Side-chain requirements of a minibinder against a Sel1 repeat protein

The binder covers a largely helical surface of a Sel1 repeat family protein from the methanotrophic gill symbiont of Bathymodiolus platifrons, where exposed proline and leucine side chains lie beside polar residues and a lysine-bearing loop. Every structure here is computed, and every binding outcome is inferred from those structures rather than measured.

Target sequence: MRAVDISLGEQGRAGVVQDTKEPWPLLRKAAEQGHASAQYNLGLMYANGQGIPQDYVMAHKYFNIAASSGVKKANKNRDSVATLMTASQIEKAQNLASEWMRTHAENQ

Starting minibinder, 86 residues: MTFEEGMLELVDFFGNNDDPTAEETIKVVRKIMEGAKKDGVDLDDAVKMVEVVLKANYLPDGDDPEDIENLKTALKALKEIAKELQ

Modelled complex:
Amino acid sequence: MRAVDISLGEQGRAGVVQDTKEPWPLLRKAAEQGHASAQYNLGLMYANGQGIPQDYVMAHKYFNIAASSGVKKANKNRDSVATLMTASQIEKAQNLASEWMRTHAENQ
Amino acid sequence: MTFEEGMLELVDFFGNNDDPTAEETIKVVRKIMEGAKKDGVDLDDAVKMVEVVLKANYLPDGDDPEDIENLKTALKALKEIAKELQ
């Protein structure tokens, strides 16, 4: 129960942080479907805390995914946020991006 | 064009343009707001959603004076368009 509740709150499940007046649920859905510009914009929003809480790990993850999908300017943004992160945080972000790419390639 | 489709076009516009002018941005924003009205979306809500995307793309670092001016111009137009469509 406590671990599940903490995970749901940490993951920002739709029922907890979802707001139909915010663009990030729309952008998250599009990003999950492979929309590269949506992935890039989520990265920007996470990096600056605009519309969602700031999270450099998630920003790095989405910039990496977006860059691999052809949004080249995301490489610069990824590198910029990396200067604000620990090596452990960068490794976590890289693992999250790799896992995302693996699961979406397998589910296609 | 639906409001949701318009929001995705806005993010594509920024993702594919390194130096979007306020004029170019306003044309995209107008299409979005017209789509919101057509879809019956609350225009005040639509304004809030478009504002978040505009701020994210013009002010990633928050300091470039040209980007600040472009943002101010686009936000002013966004609010004027919403008022026109009310």
């Amino acid at each position: 129960m406590r671990a599940v509740d903490i995970s749901l709150g940490e993951q920002g499940r739709a029922g907890v942080v979802q707001d139909t007046k915010e663009p990030w649920p729309l952008l998250r859905k599009a990003a999950e479907q492979g929309h590269a510009s949506a992935q890039y914009n989520l990265g920007l929003m996470y990096a600056n805390g605009q519309g969602i809480p700031q999270d450099y790990v998630m920003a790095h993850k989405y910039f990496n995914i977006a860059a691999s999908s052809g949004v080249k300017k995301a490489n610069k943004n990824r590198d910029s946020v990396a200067t604000l992160m620990t090596a452990s945080q960068i490794e976590k972000a890289q693992n999250l991006a790799s896992e995302w790419m693996r699961t979406h390639a397998e589910n296609q | 064009m639906t409001f949701e489709e318009g929001m995705l076009e806005l993010v594509d516009f920024f993702g594919n343009n390194d130096d979007p002018t306020a004029e170019e941005t306003i044309k995209v924003v107008r299409k979005i707001m017209e789509g919101a009205k057509k879809d019956g979306v609350d225009l005040d809500d639509a304004v809030k959603m478009v504002e978040v995307v505009l701020k994210a793309n013009y002010l990633p670092d928050g300091d470039d004076p040209e980007d600040i001016e472009n943002l101010k111009t686009a936000l002013k137009a966004l609010k004027e368009i919403a008022k026109e469509l009310q």

The binder's first helix runs from target Leu26 past His35 and Ser37 toward Lys73, while its third helix meets target Lys21, Pro23, Asn41 and Gln50. Each mutant is made from, and compared with, the best design so far, called the incumbent. Residues belong to the binder unless assigned to the target.

1. With tryptophan in place of Asn57, the binder's predicted hold on the target is far weaker. Asn57, in helix 3, hydrogen-bonds to target Asn41, and the mutant has no reliable pose. The bulky indole probably cannot fit where the small amide does.

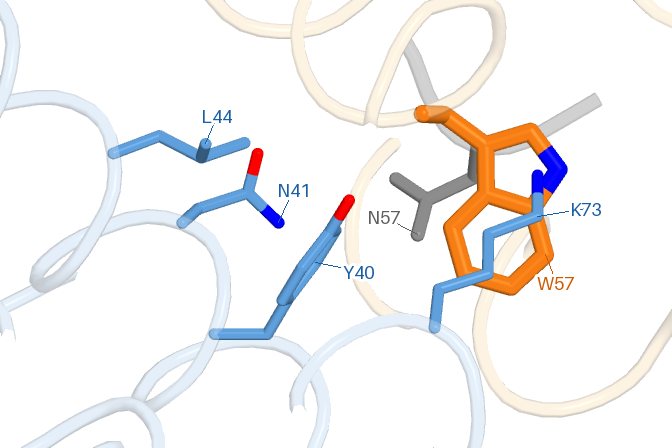
Tryptophan (orange) in place of Asn57 (gray), with target Tyr40, Asn41 and Leu44 (blue). Here and below, any dashes link polar atoms that lie close in one sampled model; only those that persist from model to model count as bonds in the text.

2. Introduced together, alanine in place of Asp12 and asparagine in place of Val52 are a large setback for predicted binding. Asp12 hydrogen-bonds to target His35 and Ser37, and Val52 rests on target Pro23. No convincing complex emerges, and either substitution could be responsible.

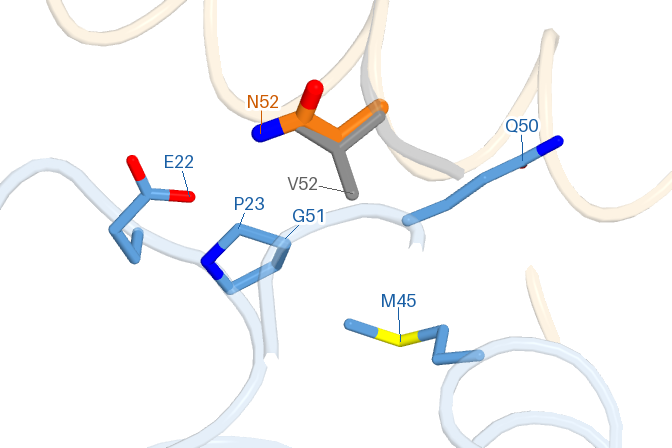
Asparagine in place of Val52, overlaid on the earlier pose near target Pro23, Met45 and Gln50.

3. Asparagine in place of Val11, tyrosine of Asp45, tryptophan of Met49 and isoleucine of Ala56 are computed to be highly unfavorable. The binder has no dependable placement. Val11's nonpolar contact with target Leu27 may be missed, or the enlarged helix 3 residues may crowd target Lys21 and Gln50.

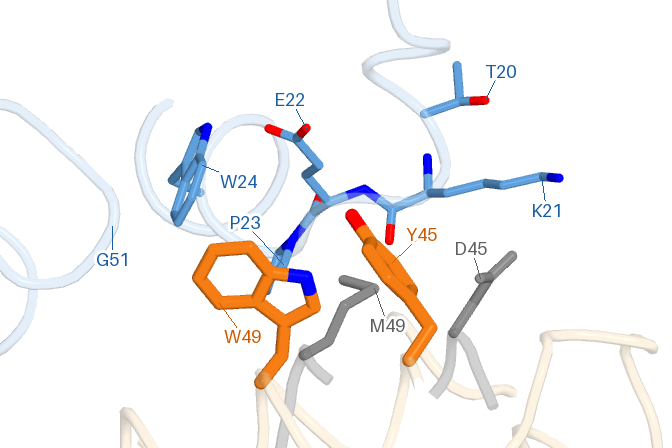
Tryptophan in place of Met49 and tyrosine of Asp45, with target Lys21, Glu22 and Pro23.

4. The mutant with phenylalanine in place of Glu4 and glutamate in place of Asp12, Asp45 and Met49 loses much of its predicted affinity. Phe4 reaches target Ala30, but the pose shifts, position 12 loses its hydrogen bonds and position 45 its salt bridge to target Lys21. Conserving charge does not preserve these contacts here.

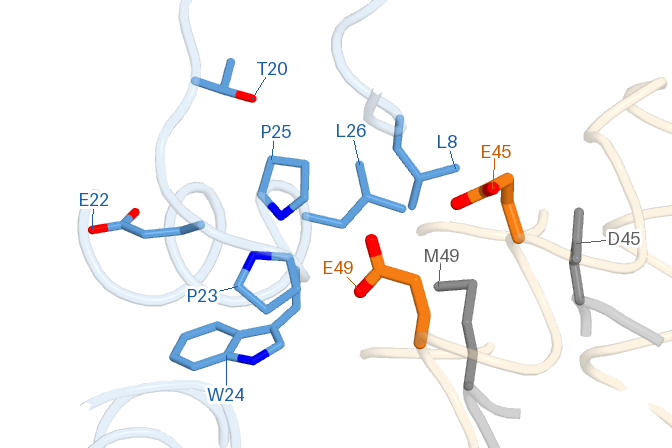
Glutamate in place of Met49 and Asp45, with target Pro23, Trp24 and Leu26.

5. Threonine in place of Val52 leaves the design a stronger predicted binder, and it becomes the incumbent. Contact with target Pro23 persists, and Leu8 gains target Leu26. Threonine keeps valine's branched shape and adds a hydroxyl that may suit nearby target Gln50, though no new hydrogen bond explains the gain.

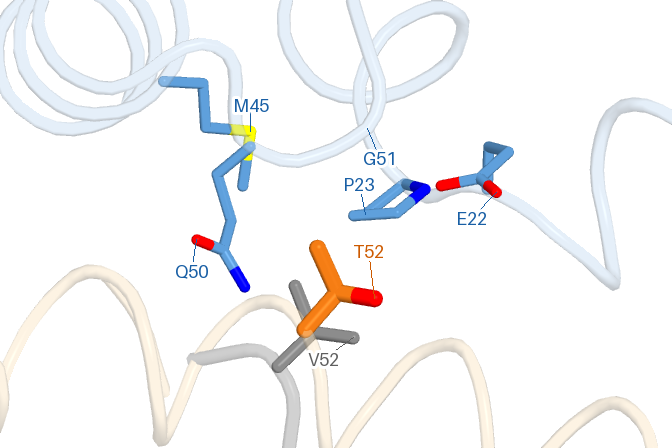
Threonine in place of Val52, with target Pro23, Met45 and Gln50.

6. With aspartate in place of Glu4, leucine of Met49, and glutamate of Asp45 and Asp61, modelled affinity falls below the incumbent's. Glu61 gains a hydrogen bond to target Ser80, but positions 45, 49 and 53 release the target's Lys21 to Pro23 stretch. Together with lost helix 1 packing, this probably outweighs the new bond.

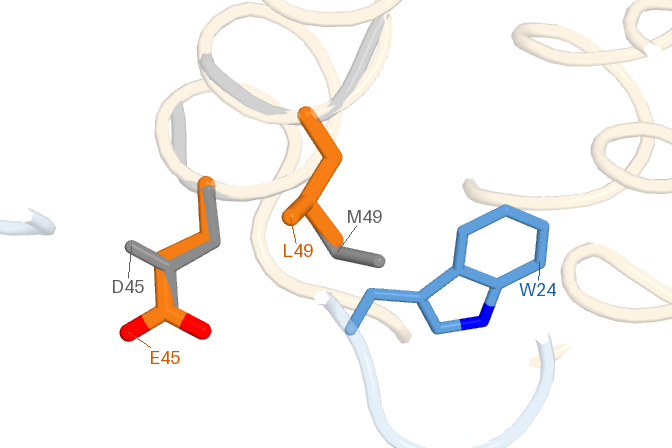
Leucine in place of Met49 and glutamate of Asp45, with target Trp24 and the old binder overlaid on the new pose.

7. With serine in place of Asp12, asparagine of Asp18, glutamate of Asp39 and proline of Asn57, the expected hold is far weaker. No credible pose remains. The side chains bonding to target His35, Ser37 and Asn41 are replaced at once, and proline may also distort helix 3.

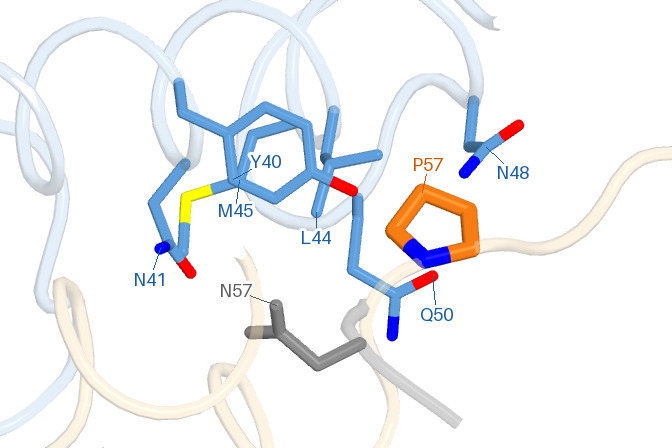
Proline in place of Asn57, overlaid on the earlier pose near target Asn41 and Leu44.

8. Threonine in place of Asp12 is a severe setback for predicted binding. Thr12 only grazes target Ser37, and the hydrogen bonds to that residue and target His35 vanish. A short, neutral hydroxyl seems a poor stand-in for the carboxylate.

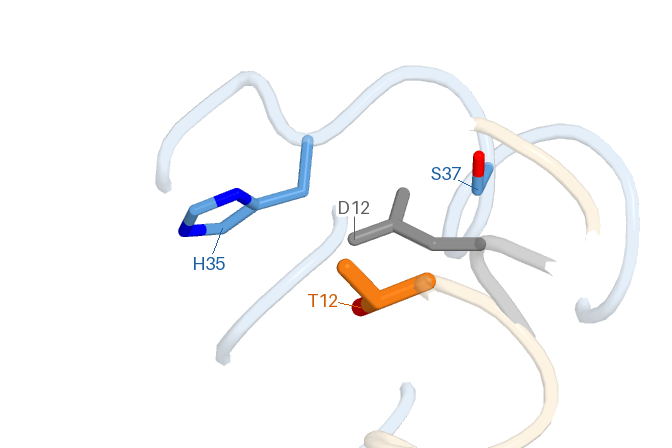
Threonine in place of Asp12, with target His35 and Ser37.

9. Tyrosine in place of Asp39 has essentially no computed effect, and the incumbent stays. Neither side chain at this helix 2 position makes lasting contact with the target, which probably explains the tolerance.

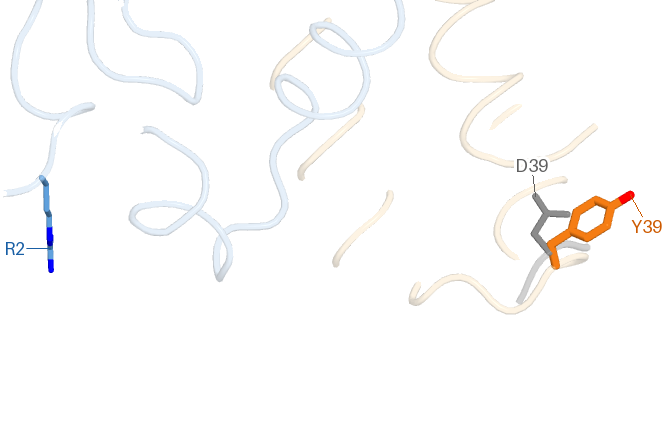
Tyrosine in place of Asp39, with target Arg2.

10. The mutant with glutamine in place of Asn17 and alanine of Met49 roughly keeps its predicted affinity, but is not carried forward. The backbone hydrogen bond between position 17 and target Lys73 survives. Ala49 retains target Lys21 while giving up target Glu22 and Pro23, suggesting that methionine's reach is dispensable.

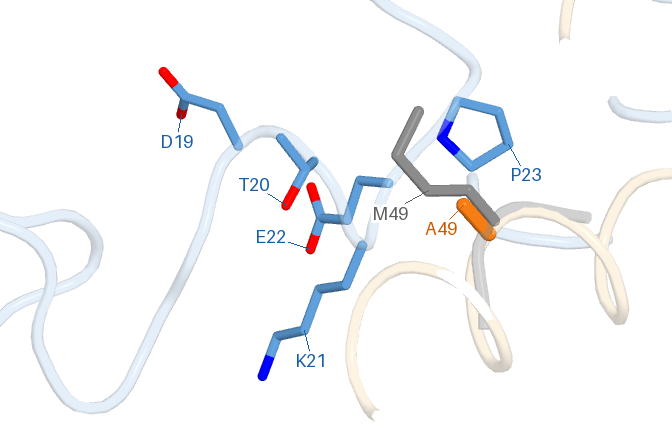
Alanine in place of Met49, with target Lys21, Glu22 and Pro23.

11. Glutamate in place of Val11 leaves a far weaker predicted binder. Val11 nestles among target Leu27, Ser37 and Asn41, whereas the mutant cannot be placed with confidence. Burying a longer, charged side chain there is probably costly.

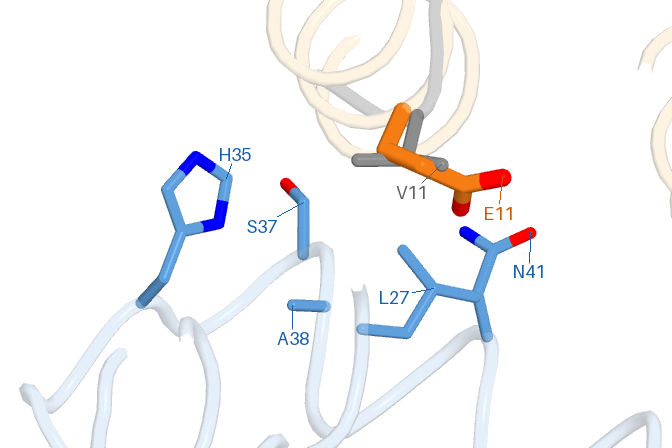
Glutamate in place of Val11, overlaid on the earlier pose near target Leu27, Ser37 and Asn41.

12. With glycine in place of Glu4, asparagine of Val11, threonine of Asp12 and glutamine of Asn17, computed affinity drops far below the incumbent's. No reliable complex is found. Thr12 is already damaging alone, and Asn11 may compound this by setting a polar group against target Leu27.

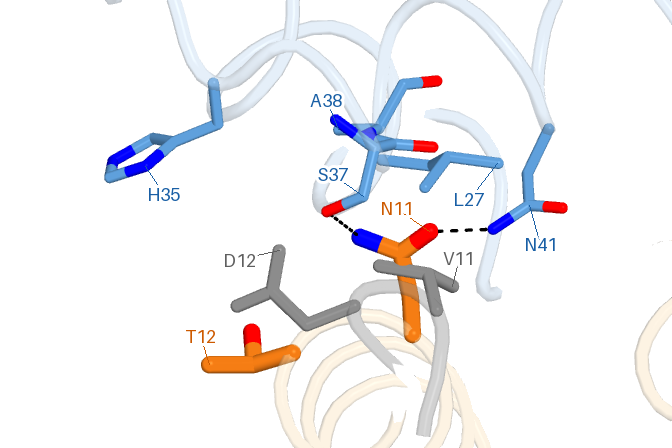
Asparagine in place of Val11 and threonine of Asp12, with target Leu27, His35 and Ser37.

13. With histidine in place of Phe14 and alanine of Pro60, the modelled hold is stronger, and both enter the incumbent. Position 14 keeps its backbone hydrogen bond with target Lys73, while Ala60 and Ala56 now lie against target Leu44. Removing proline may let the loop after helix 3 settle closer, although the two substitutions are not tested separately.

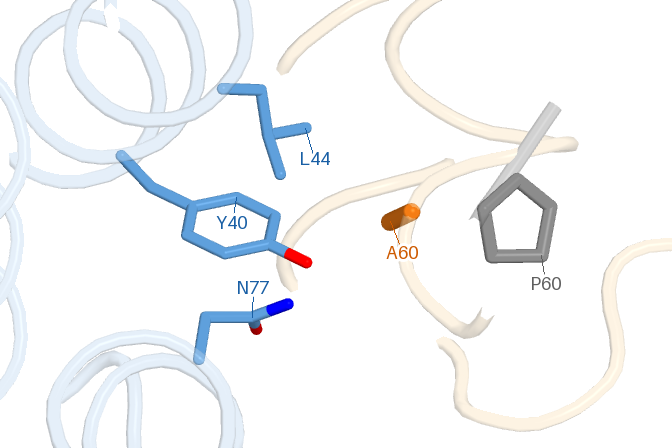
Alanine in place of Pro60, with target Tyr40, Leu44 and Asn77.

14. Valine in place of Thr52 and proline of Ala60, both reversions, are a large setback for predicted binding. Each keeps its predecessor's partners, but Leu8 loses target Leu26 and Ala56 trades target Leu44 for Gln50. These positions may therefore act through the seating of the helices.

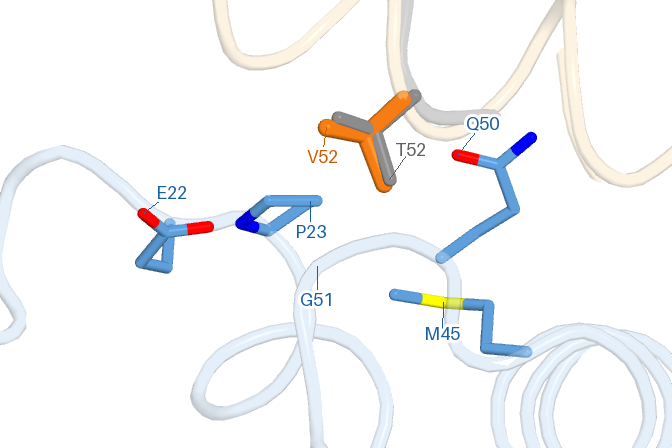
Valine in place of Thr52, with target Pro23, Met45 and Gln50.

15. Proline in place of Glu4 and Asn57, asparagine of Asp45 and serine of Ala56 are predicted to be strongly unfavorable. The mutant lacks a trustworthy pose. Prolines may disturb both contacting helices, and Pro57 cannot reproduce the amide's bond to target Asn41.

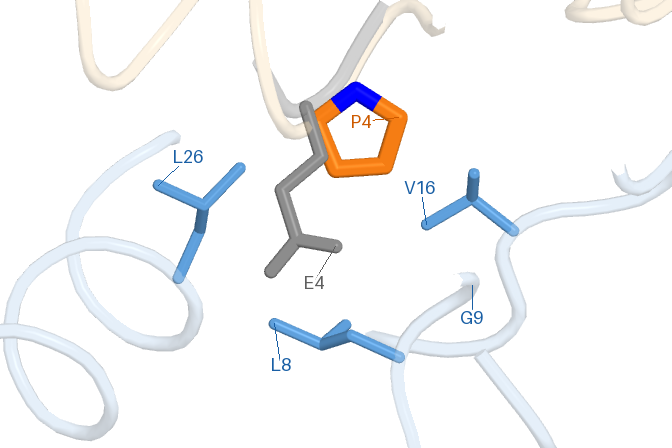
Proline in place of Glu4, overlaid on the earlier pose near target Val16 and Leu26.

16. The mutant with histidine in place of Met49, proline of Ala56, glycine of Ala60 and glutamate of Gly62 loses much of its expected affinity. Both alanines touching target Leu44 are gone, and no dependable pose results. Proline within helix 3 is a plausible but unproven cause.

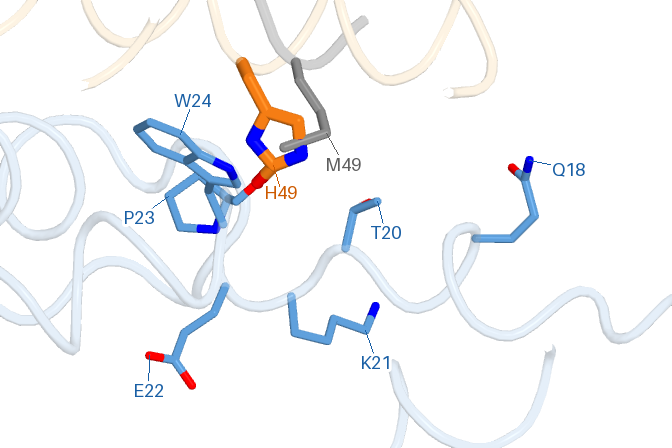
Histidine in place of Met49, with target Lys21, Glu22 and Pro23.

17. Phenylalanine in place of His14, valine of Gly15, alanine of Met49 and glutamate of Leu75 leave a stronger predicted binder, the new incumbent. Val15 packs against target Ser37, Tyr40 and Val71, which glycine only brushes. Ala49 forms a main-chain hydrogen bond with target Lys21 and Val41 reaches target Thr20, although Asn17 loses its bond to target Lys73. Phe14 keeps its predecessor's backbone bond, and Glu75 has no stable target contact. Better filling at position 15 and closer approach at 49 may both contribute.

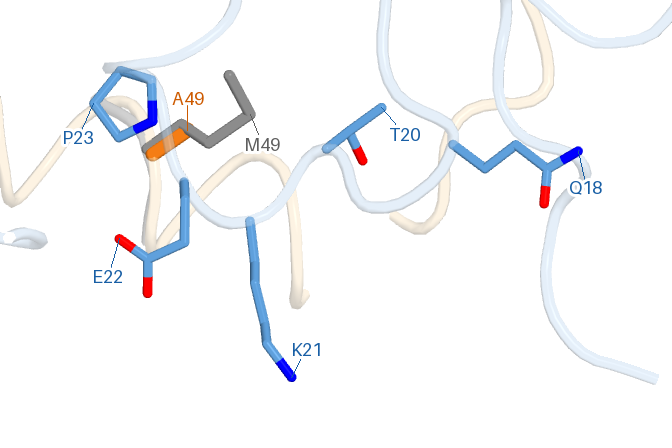
Alanine in place of Met49, with target Thr20, Lys21 and Pro23.

18. With alanine in place of Val11 and Lys48, tyrosine of Asp39 and aspartate of Ala60, predicted affinity is diminished. Asp60 gains a hydrogen bond to target Tyr40 and Asp61 a salt bridge to target Lys76, but Ala11 no longer reaches target Leu27 or Asn41. The added polar contacts apparently fail to repay the lost packing.

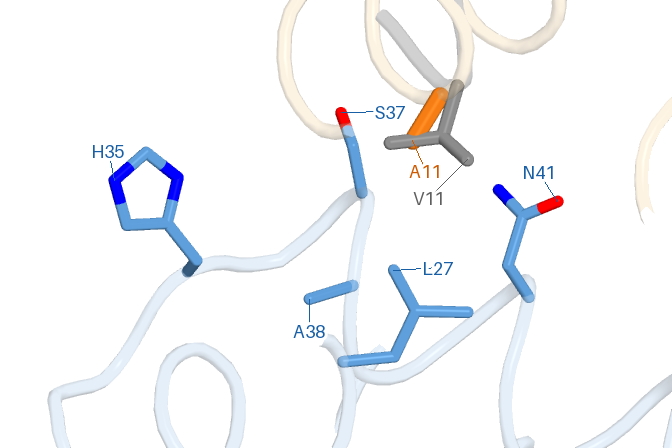
Alanine in place of Val11, with target Leu27, Ser37 and Asn41.

19. With threonine in place of Asp12, leucine of Asp39, and tyrosine of Val15 and Asp61, the computed hold is far weaker. Tyr61 engages target Lys76 and Asn77, and Tyr15 exchanges target Tyr40 for Lys73. Thr12 bonds to target Ser37 but again misses target His35, a likely part of the loss.

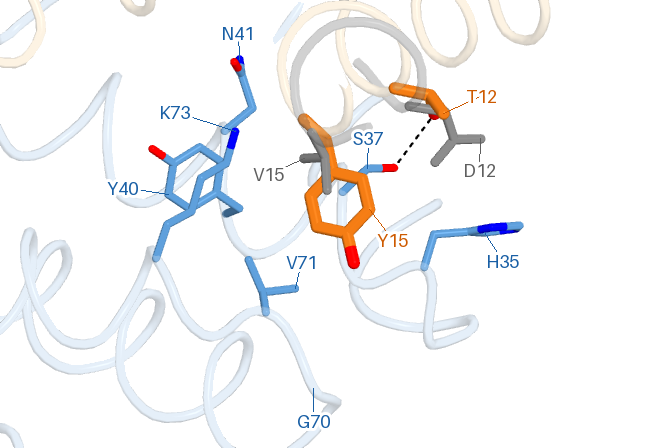
Tyrosine in place of Val15 and threonine of Asp12, with target His35, Ser37, Tyr40 and Lys73.

The best design overall is mutant 17, predicted to bind far better than the start. It carries Val15, Ala49, Thr52, Ala60 and Glu75, with the original Phe14 restored.

Final sequence: MTFEEGMLELVDFFVNNDDPTAEETIKVVRKIMEGAKKDGVDLDDAVKAVETVLKANYLADGDDPEDIENLKTAEKALKEIAKELQ

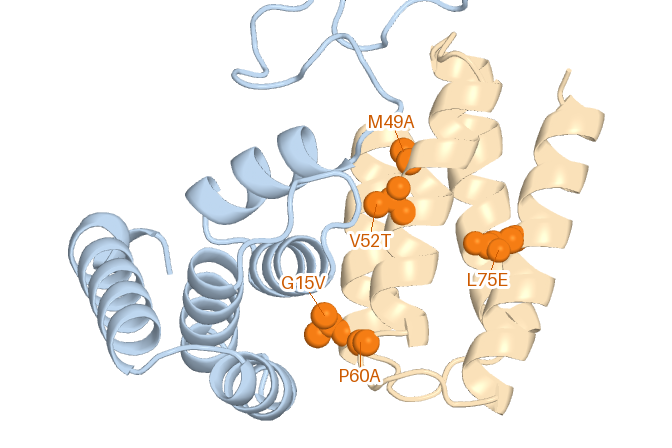
The final complex, with the target pale blue, the binder pale orange and side chains differing from the start as orange spheres.

On helix 1, the predictions favor a compact hydrophobic valine at position 11 against target Leu27, and aspartate at 12 bridging target His35 and Ser37. On helix 3, they favor threonine at 52 over target Pro23, and asparagine at 57 bonding to target Asn41. Single substitutions support each of these choices. Evidence from combinations also favors valine at 15 beside target Tyr40, and alanines at 49, against target Lys21, and at 56 and 60, around target Leu44. The predictions disfavor charged or polar residues at 11, loss of aspartate at 12, bulk at 57, proline in the contacting helices, and peripheral polar contacts gained at the expense of central packing.